# Substitutions in a minibinder against a bacterial ABC transporter domain-containing protein

The target was a bacterial ABC transporter domain-containing protein.

Target sequence: MLSITGLSKTYDNGVHALQDVDLSIGKGMFGLLGPNGAGKSSLMRTIATLQSADSGSITFDGIDVFKDPQALRQRLGYLPQDFGVYPRVSAYDLLDHMAVLKGIHNKAERKESVEGLLAHTNLYQHRSKAVSGFSGGMRQRFGIAQALLGDPDLLIVDEPTAGLDPEERNRFHNLLVSLGEQKVVILSTHIVEDVAELCPNMAVLAGGKILLEGNPIALTDKLQGQIWRKAMSQEEAQELEPQLPVISKRLFAGKTILHVIAEQAPQGFEASNANLEDVYFSTLLNHRNSQVA

Starting minibinder sequence: MTALEKDKIVENRIIKEVLPKFVKISGKYLDFSGITEEDLKKAKKESFKLIKEKYGELFEDEEEIRSFLEFMFYVFIFSYVKIN

Co-folded model of the target and the binder:
């Protein structure tokens, strides 16, 4: 159980990166969804003990993260959004060196651990190849392999599918599912589909605040019957957009499709099944409107 | 010499020469009981200076050094084992 209470952080440049954040995260996949700049990476770095907080607390399985960060780090795996790699060092040798740094000094134990992680991530065939030469998808799977060294109980994965093609994304998703339900896994992303596919529990973060949390299916069910769409010209969309509670706009087949949230269909709009994207954008719309009020 | 043999020479020097110096510098600038963003930035900056000055030939350019250091600091912090 990861518990975050009243967590706040303001950077020296005046940015309120986190504002009184409260979260409780149990075993399984948890999706932290939000736009870039919402505070996701600040929250992840703070949980990972890579930066301090101005106020609040974080506990994991009885460990006070700020008082005993070393105890947390021994149970933590972390895949940052942008991680580097060794130049010209093989996947096997890199993991072996990391295992030494984690205090696994027995050669047979290291070999078993490293080979097991490479097999689990489908990289064993490439164990002698330099990580710098891996495809984007292979590099992300290597990032999971390194994060799993030492069999952590808490795993943080930051924006892991950004830049992956659909096949690579699916392989990475299957890897995440294979981790099972025994770990607390936090998936930080702005990609709604990743949360919808992987996470039974989620939260929306924007402006450093938790705006919404819950089960994606339950949250989506609350919006059924309230989502309406209409295909129109760009000129008509520009005229209607300021007059309606528009949550999204997209192009399809040369037309503009507006999605609105309302109790009743606006004139000319037809019913649309709600999805998690509608939950996400309506939550962001409500936040922006509350900032003005 | 083949490309594979050259890569093995570079790998061996990173393992035997660069990593021990990296560990020493990181321990000098980081307090693992309370890592701060400022101390981490300083440790990265000082490690970059050392590696560029003494081991620059092992890397293609400055960006490769920075990529190496980003990875190493994550690995080192989350793989930290108390010596005592």
């Amino acid at each position: 159980m990861l518990s975050i209470t009243g967590l706040s952080k303001t950077y020296d440049n005046g940015v309120h990166a986190l504002q009184d954040v409260d979260l409780s995260i149990g075993k399984g996949m948890f999706g932290l969804l939000g736009p870039n700049g919402a505070g996701k990476s600040s929250l992840m770095r703070t949980i990972a003990t890579l930066q301090s907080a101005d106020s609040g607390s974080i506990t994991f399985d009885g460990i006070d993260v700020f008082k005993d960060p070393q105890a947390l780090r021994q149970r933590l795996g972390y895949l940052p959004q942008d991680f580097g790699v060794y130049p010209r060092v093989s996947a096997y040798d890199l993991l072996d060196h990391m295992a030494v740094l984690k205090g696994i000094h027995n050669k047979a134990e290291r070999k078993e651990s490293v080979e097991g992680l490479l097999a689990h991530t489908n990289l064993y065939q490439h164990r002698s190849k330099a990580v710098s030469g891996f495809s984007g998808g292979m590099r992300q799977r290597f990032g999971i392999a390194q994060a799993l060294l030492g069999d952590p109980d808490l795993l943080i994965v930051d924006e892991p599918t950004a830049g992956l093609d659909p096949e690579e994304r699916n392989r990475f998703h299957n890897l995440l599912v294979s981790l099972g339900e025994q770990k607390v896994v936090i998936l930080s992303t702005h990609i709604v589909e990743d949360v919808a596919e992987l996470c039974p529990n989620m939260a929306v973060l924007a402006g450093g605040k938790i705006l919404l949390e819950g089960n994606p299916i339950a949250l989506t069910d609350k919006l059924q019957g309230q989502i309406w769409r209409k295909a129109m010209s760009q000129e008509e969309a520009q005229e209607l957009e300021p007059q309606l509670p528009v949550i999204s706009k997209r192009l399809f087949a040369g037309k503009t499709i507006l999605h609105v949230i309302a109790e009743q269909a606006p004139q000319g709009f037809e019913a649309s099944n709600a999805n998690l994207e509608d939950v996400y954008f309506s939550t962001l719309l409500n936040h922006r409107n509350s900032q003005v009020a | 010499m083949t490309a594979l043999e050259k890569d093995k020479i570079v790998e061996n020097r990173i393992i035997k020469e660069v990593l021990p110096k990296f560990v020493k510098i990181s321990g000098k600038y980081l307090d693992f009981s309370g890592i701060t963003e400022e101390d981490l930035k300083k440790a990265k900056k000082e490690s970059f200076k050392l590696i560029k000055e003494k081991y620059g030939e092992l890397f293609e350019d400055e960006e490769e050094i920075r990529s190496f250091l980003e990875f190493m600091f994550y690995v080192f912090i989350f793989s930290y084992v108390k010596i005592n």

All structures and effects on binding described here came from computation rather than experiment.

## 1. Tyr74His

Replacing Tyr74 in the binder's third helix with histidine gave a poorer predicted binder than the starting design. The tyrosine had rested against target Leu50, Tyr78 and Pro80. Histidine kept the latter two contacts and formed a hydrogen bond to the Tyr78 backbone, but it no longer reached Leu50, and binder Ile35 lost touch with that leucine too. The new bond probably could not make up for the nonpolar packing given up by the smaller, more polar ring. The starting design remained the template, the sequence on which the next variant was built.

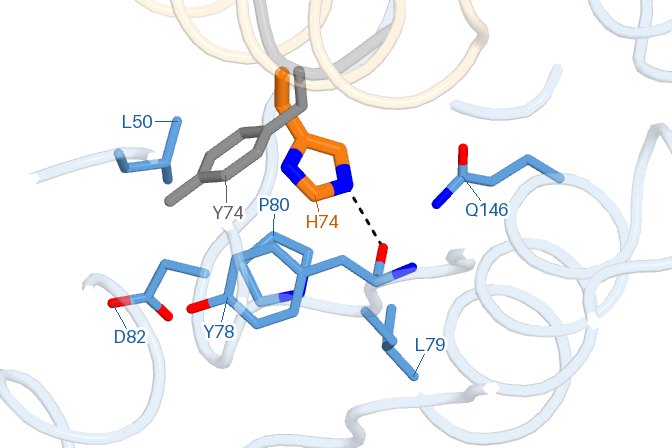
Tyr74His, with the old side chain in gray, the new one in orange and target residues, including Leu50, Tyr78 and Pro80, in blue. In every panel, a dashed line is a polar contact in that particular model; the discussion ignores those that don't recur across predictions.

## 2. Glu38Asp

Glu38Asp, in the binder's second helix, left predicted affinity about the same. The glutamate had sat near target Asp12, pairing two negative charges, and the shorter aspartate preserved that arrangement, so any repulsion presumably persisted. Elsewhere, new contacts appeared, including one between binder Glu37 and target Gln51, while binder Phe78 lost its backbone hydrogen bond to target Lys102. The substitution was not kept.

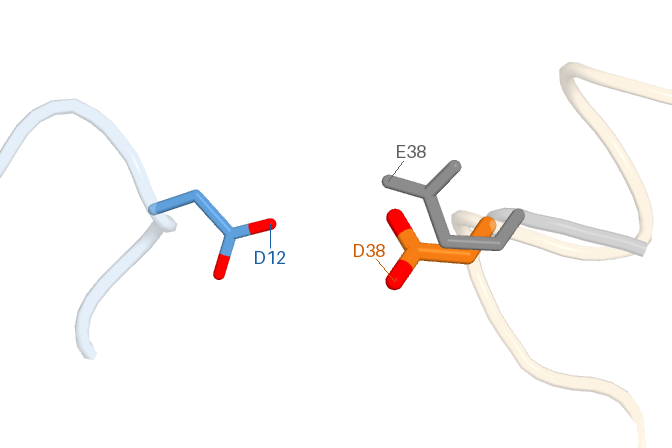
Glu38Asp in the binder, shown with target Asp12.

## 3. Phe71Asn and Tyr74His

Together, Phe71Asn and Tyr74His in the third helix were predicted to weaken binding. Binder Phe71 had occupied a largely hydrophobic patch made of target Phe83, Gly84, Val85, Tyr86, Leu94 and Met98. Asparagine hydrogen-bonded to the Phe83 backbone but packed only against Tyr86. Binder His74 again fell short of target Leu50, and binder Ser67 lost its hydrogen bond to the backbone of target Val85.

A small amide seemed a poor match for this greasy surface, but Tyr74His had been harmful alone, so the asparagine's share of the loss was unclear. The template stayed as it was.

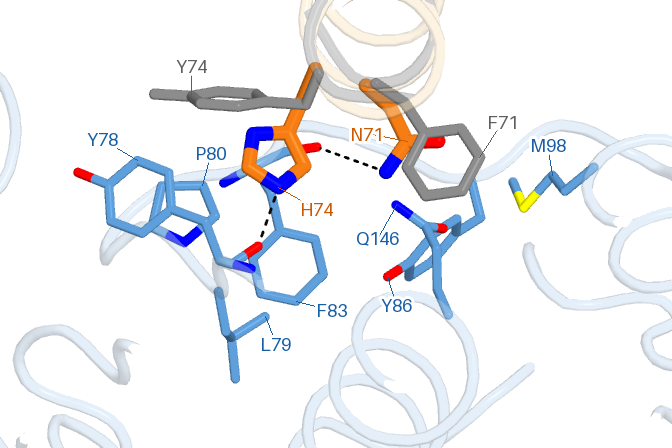
Phe71Asn and Tyr74His, with target residues including Tyr78, Pro80, Phe83, Tyr86 and Met98.

## 4. Leu19Ala

Predicted binding was essentially unchanged by Leu19Ala in the binder's first helix. The leucine had leaned on target Tyr86 and His97, which alanine's methyl group hardly reached. Binder Ile15 picked up a contact with Tyr86, so either a neighbor compensated or the leucine had contributed little to begin with. The template retained Leu19.

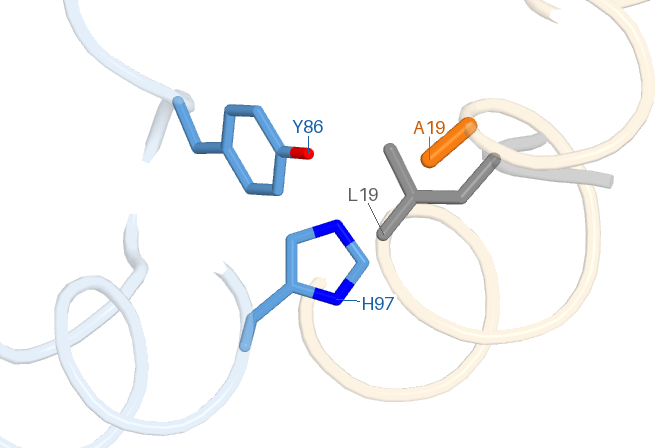
Leu19Ala, shown with target Tyr86 and His97.

## 5. Ile35Met and Ser79Gly

Predicted affinity was lower for the variant combining two loop substitutions, Ile35Met and Ser79Gly. Binder Ile35 had touched target Leu50 and Arg73, whereas methionine held only Leu50. Binder Ser79 had lain against target Leu101 and Lys102, with a hydrogen bond joining its backbone to that of Lys102. Glycine lost these interactions and merely grazed target Gln70 and Arg73, and neighboring binder Phe78 also lost its backbone bond to Lys102.

Glycine can make the same backbone bonds as serine, so its flexibility may have let the loop drift. Neither substitution was tested alone, and both were discarded.

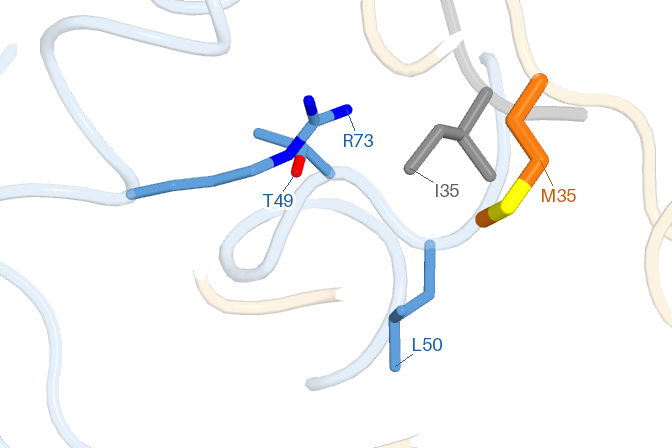
Ile35Met, shown with target Thr49, Leu50 and Arg73.

## 6. Asp7Phe and Met72Gln

Asp7Phe in the first helix, paired with Met72Gln in the third, produced a better predicted binder. Binder Asp7 had contacted only target Arg88, while phenylalanine spread across target Tyr86, Pro87 and Val89, whose rings and branched side chain suit a flat, nonpolar partner. Binder Met72 had packed against target Tyr86, which glutamine only brushed in this model.

The binder also shifted on the target. Its Ala3 met target Arg88, and its Leu4 met target Tyr86 and Val89. Binder Glu11 moved away from target Val89 and from the like charge of target Asp93, and binder Ile14 left target Pro87. The new aromatic packing was a plausible source of the gain, although this variant could not separate the two substitutions. Both were carried into the new template.

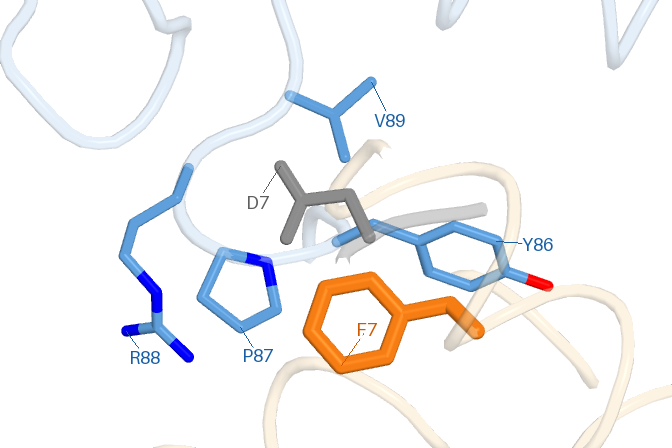
Asp7Phe, with the old binder laid onto the new pose and target Tyr86, Pro87, Arg88 and Val89 drawn.

## 7. Phe32Tyr and Glu60Ala

The loop substitutions Phe32Tyr and Glu60Ala made no appreciable difference to predicted binding. Binder residue 32 hydrogen-bonded to target Arg73 through its backbone, and tyrosine did so just as phenylalanine had. Binder Glu60 formed a salt bridge with target Arg88 in the template, whereas alanine had no steady partner. Salt bridges often yield little when water competes for the charges, which may explain why the pair was tolerated. Neither substitution was adopted.

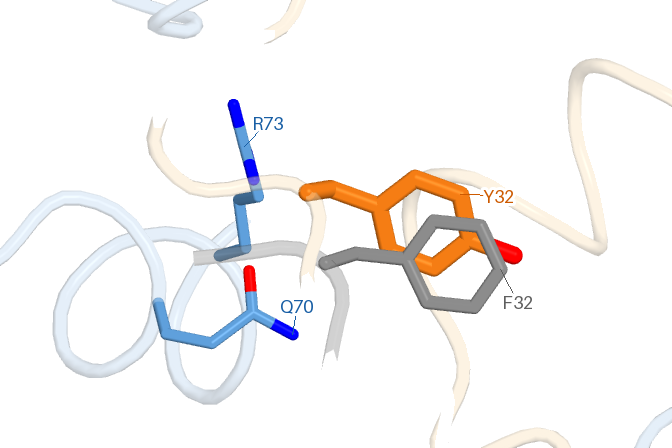
Phe32Tyr, shown with target Gln70 and Arg73.

## 8. Leu4Gln

Leu4Gln, near the start of the first helix, was predicted to destabilize the complex. Binder Leu4 had nestled among target Tyr86, Val89, Asp93 and His97. Glutamine stayed in contact with Asp93 alone, adding a hydrogen bond to its backbone. Binder Ala3 also left target Arg88, and hydrogen bonds from binder Glu11 to target Tyr86 and from binder Tyr80 to target Gln74 disappeared. A long polar side chain probably fitted this site badly and disturbed other contacts. Leucine stayed in the template.

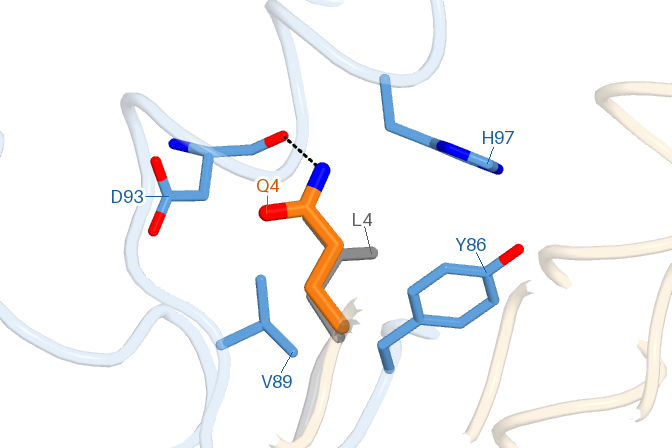
Leu4Gln, shown with target Tyr86, Val89, Asp93 and His97.

## 9. Phe7Asp

With Phe7Asp, which restored the original residue in the first helix, predicted binding was far weaker. The packing against target Tyr86, Pro87 and Val89 vanished, and the aspartate scarcely reached target Arg88. The binder shifted again: its Ala3 and Leu4 lost contacts they had gained in variant 6, while its Val10 met target Arg88 and its Glu11 returned to target Val89.

Because binder Gln72 was still present, this reversal isolated position 7. It pointed to phenylalanine as the source of the earlier gain, probably by anchoring the start of the helix. The template kept Phe7.

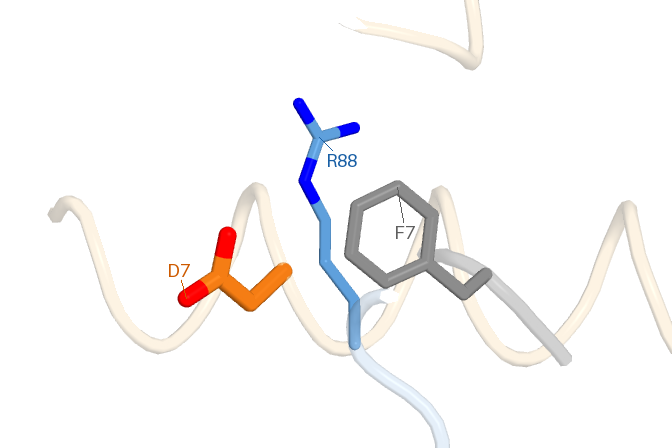
Phe7Asp, with the old binder laid onto the new pose and target Arg88 drawn.

## 10. Leu4Ser and Gln72Phe

Combining Leu4Ser in the first helix with Gln72Phe in the third left predicted affinity close to the template's. Serine gave up leucine's packing and only skimmed target Val89, while phenylalanine, like the glutamine before it, made marginal contact with target Tyr86. Elsewhere, binder Glu11, Phe59 and Phe76 gained packing against target Tyr86, Pro87 and Leu101, respectively.

Those gains may have offset the missing leucine, or a small serine may have been easier to accommodate than glutamine at position 4. The contacts did not settle the matter, and the pair was not carried forward.

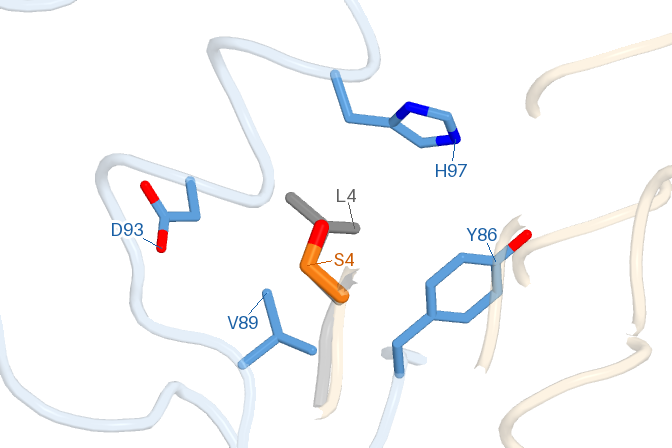
Leu4Ser, shown with target Tyr86, Val89, Asp93 and His97.

## 11. Val75Ala and Ser79Phe

Val75Ala in the third helix and Ser79Phe in the following loop were predicted, as a pair, to neither strengthen nor weaken binding. Alanine surrendered most of valine's contact with target Met98 and Leu101. Phenylalanine kept serine's partners, target Leu101 and Lys102, formed a backbone hydrogen bond with Lys102 and extended to target Met98, Gln146 and Leu149. The larger residue appeared to cover the surface that the smaller one had vacated, suggesting an even trade. The template was left unchanged.

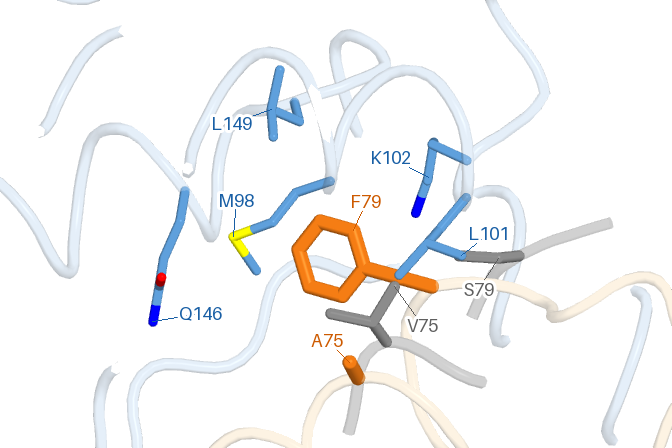
Ser79Phe and Val75Ala, shown with target Met98, Leu101, Lys102, Gln146 and Leu149.

## 12. Leu4Ile and Phe71Leu

The variant with Leu4Ile in the first helix and Phe71Leu in the third was about as good a predicted binder as the template. Isoleucine kept all of leucine's partners. Binder Leu71 still covered target Gly84, Val85, Tyr86 and Leu94, though it missed Met98 and Gln146, and binder Tyr74 gained a hydrogen bond to that glutamine. Unlike the polar residues tried at these positions, the hydrophobic replacements preserved most of the packing, which likely explained the tolerance. Neither entered the template.

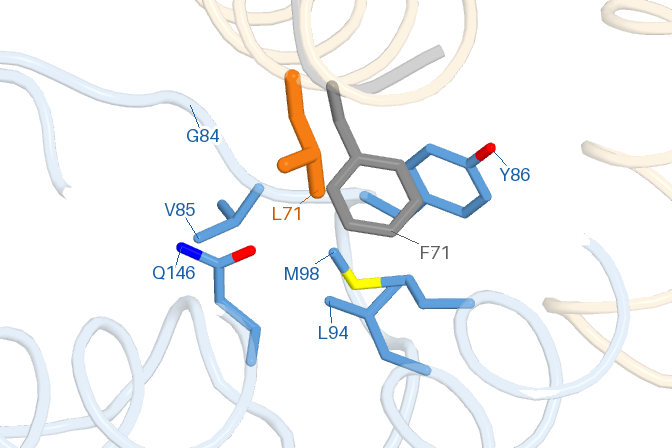
Phe71Leu, shown with target Gly84, Val85, Tyr86, Leu94, Met98 and Gln146.

## 13. Glu11Arg

Reversing a charge in the first helix with Glu11Arg had little effect on predicted affinity. Binder Glu11 had hydrogen-bonded to target Tyr86 and His97, whereas arginine made only glancing contact with them and with target Leu101. Those bonds apparently added little net stability, perhaps because forming them meant stripping water from a charged group. Glu11 was retained.

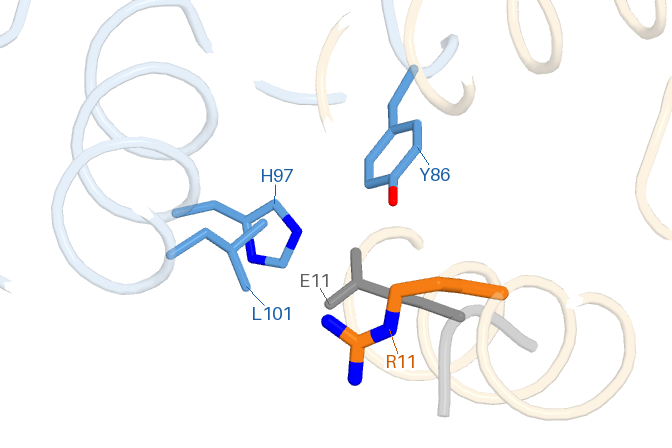
Glu11Arg, shown with target Tyr86, His97 and Leu101.

## 14. Phe32Met

Phe32Met, in the loop between the binder's first and second helices, was predicted to stabilize the complex. Methionine made the same backbone hydrogen bond to target Arg73 as phenylalanine, so its own contacts did not explain the result. Elsewhere, binder Glu37 settled against target Gln51 and hydrogen-bonded to the backbone of target Ser52, and binder Phe59 met target Pro87. A flexible side chain may have let this region seat itself better than either phenylalanine or tyrosine allowed. The substitution joined the template.

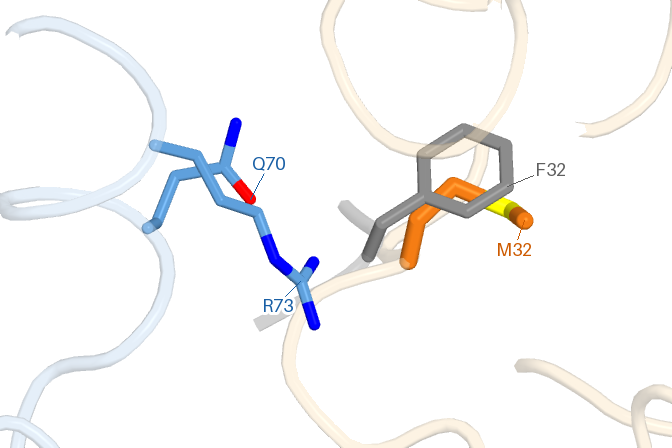
Phe32Met, shown with target Gln70 and Arg73.

## The resulting design

Variant 14 was the best design overall, carrying Asp7Phe, Phe32Met and Met72Gln. Its predicted binding was far stronger than that of the starting design, and its interface was modelled with confidence.

Final sequence: MTALEKFKIVENRIIKEVLPKFVKISGKYLDMSGITEEDLKKAKKESFKLIKEKYGELFEDEEEIRSFLEFQFYVFIFSYVKIN

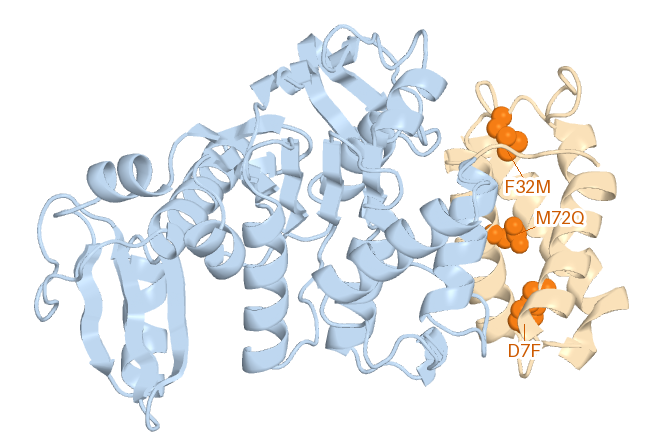
The whole final complex, with the target in pale blue, the binder in pale orange and the side chains that differ from the start as orange spheres.

## What this target wants from a binder

The predictions favored hydrophobic coverage of the surface around target Tyr86. The clearest case was phenylalanine at binder position 7, lying across target Tyr86, Pro87 and Val89. Leucine or isoleucine at binder position 4 and phenylalanine or leucine at 71 extended that packing, although serine at 4 was tolerated alongside Gln72Phe. Binder Gln72 packed against and hydrogen-bonded to target Tyr86 in the final model, but no variant showed that it helped by itself.

A second group of contacts came from binder Tyr74, Val75, Ile77 and Phe78, which together covered target Leu50, Arg73, Tyr78, Met98 and Leu101, with the following loop lying along target Lys102. Here the predictions preferred tyrosine to histidine at binder position 74 and accepted a shift of bulk from 75 to 79. At binder position 32 they favored methionine over an aromatic ring, probably through an indirect effect. Variants that altered the glutamates at binder positions 11, 38 and 60 made little predicted difference.

The predictions argued most strongly against aspartate at binder position 7, and also against glutamine at 4. Asparagine at 71 and glycine at 79 looked unfavorable too, though each was tested only in a pair. Across these variants, trading nonpolar packing for a new hydrogen bond to the target's backbone repeatedly went with weaker predicted binding.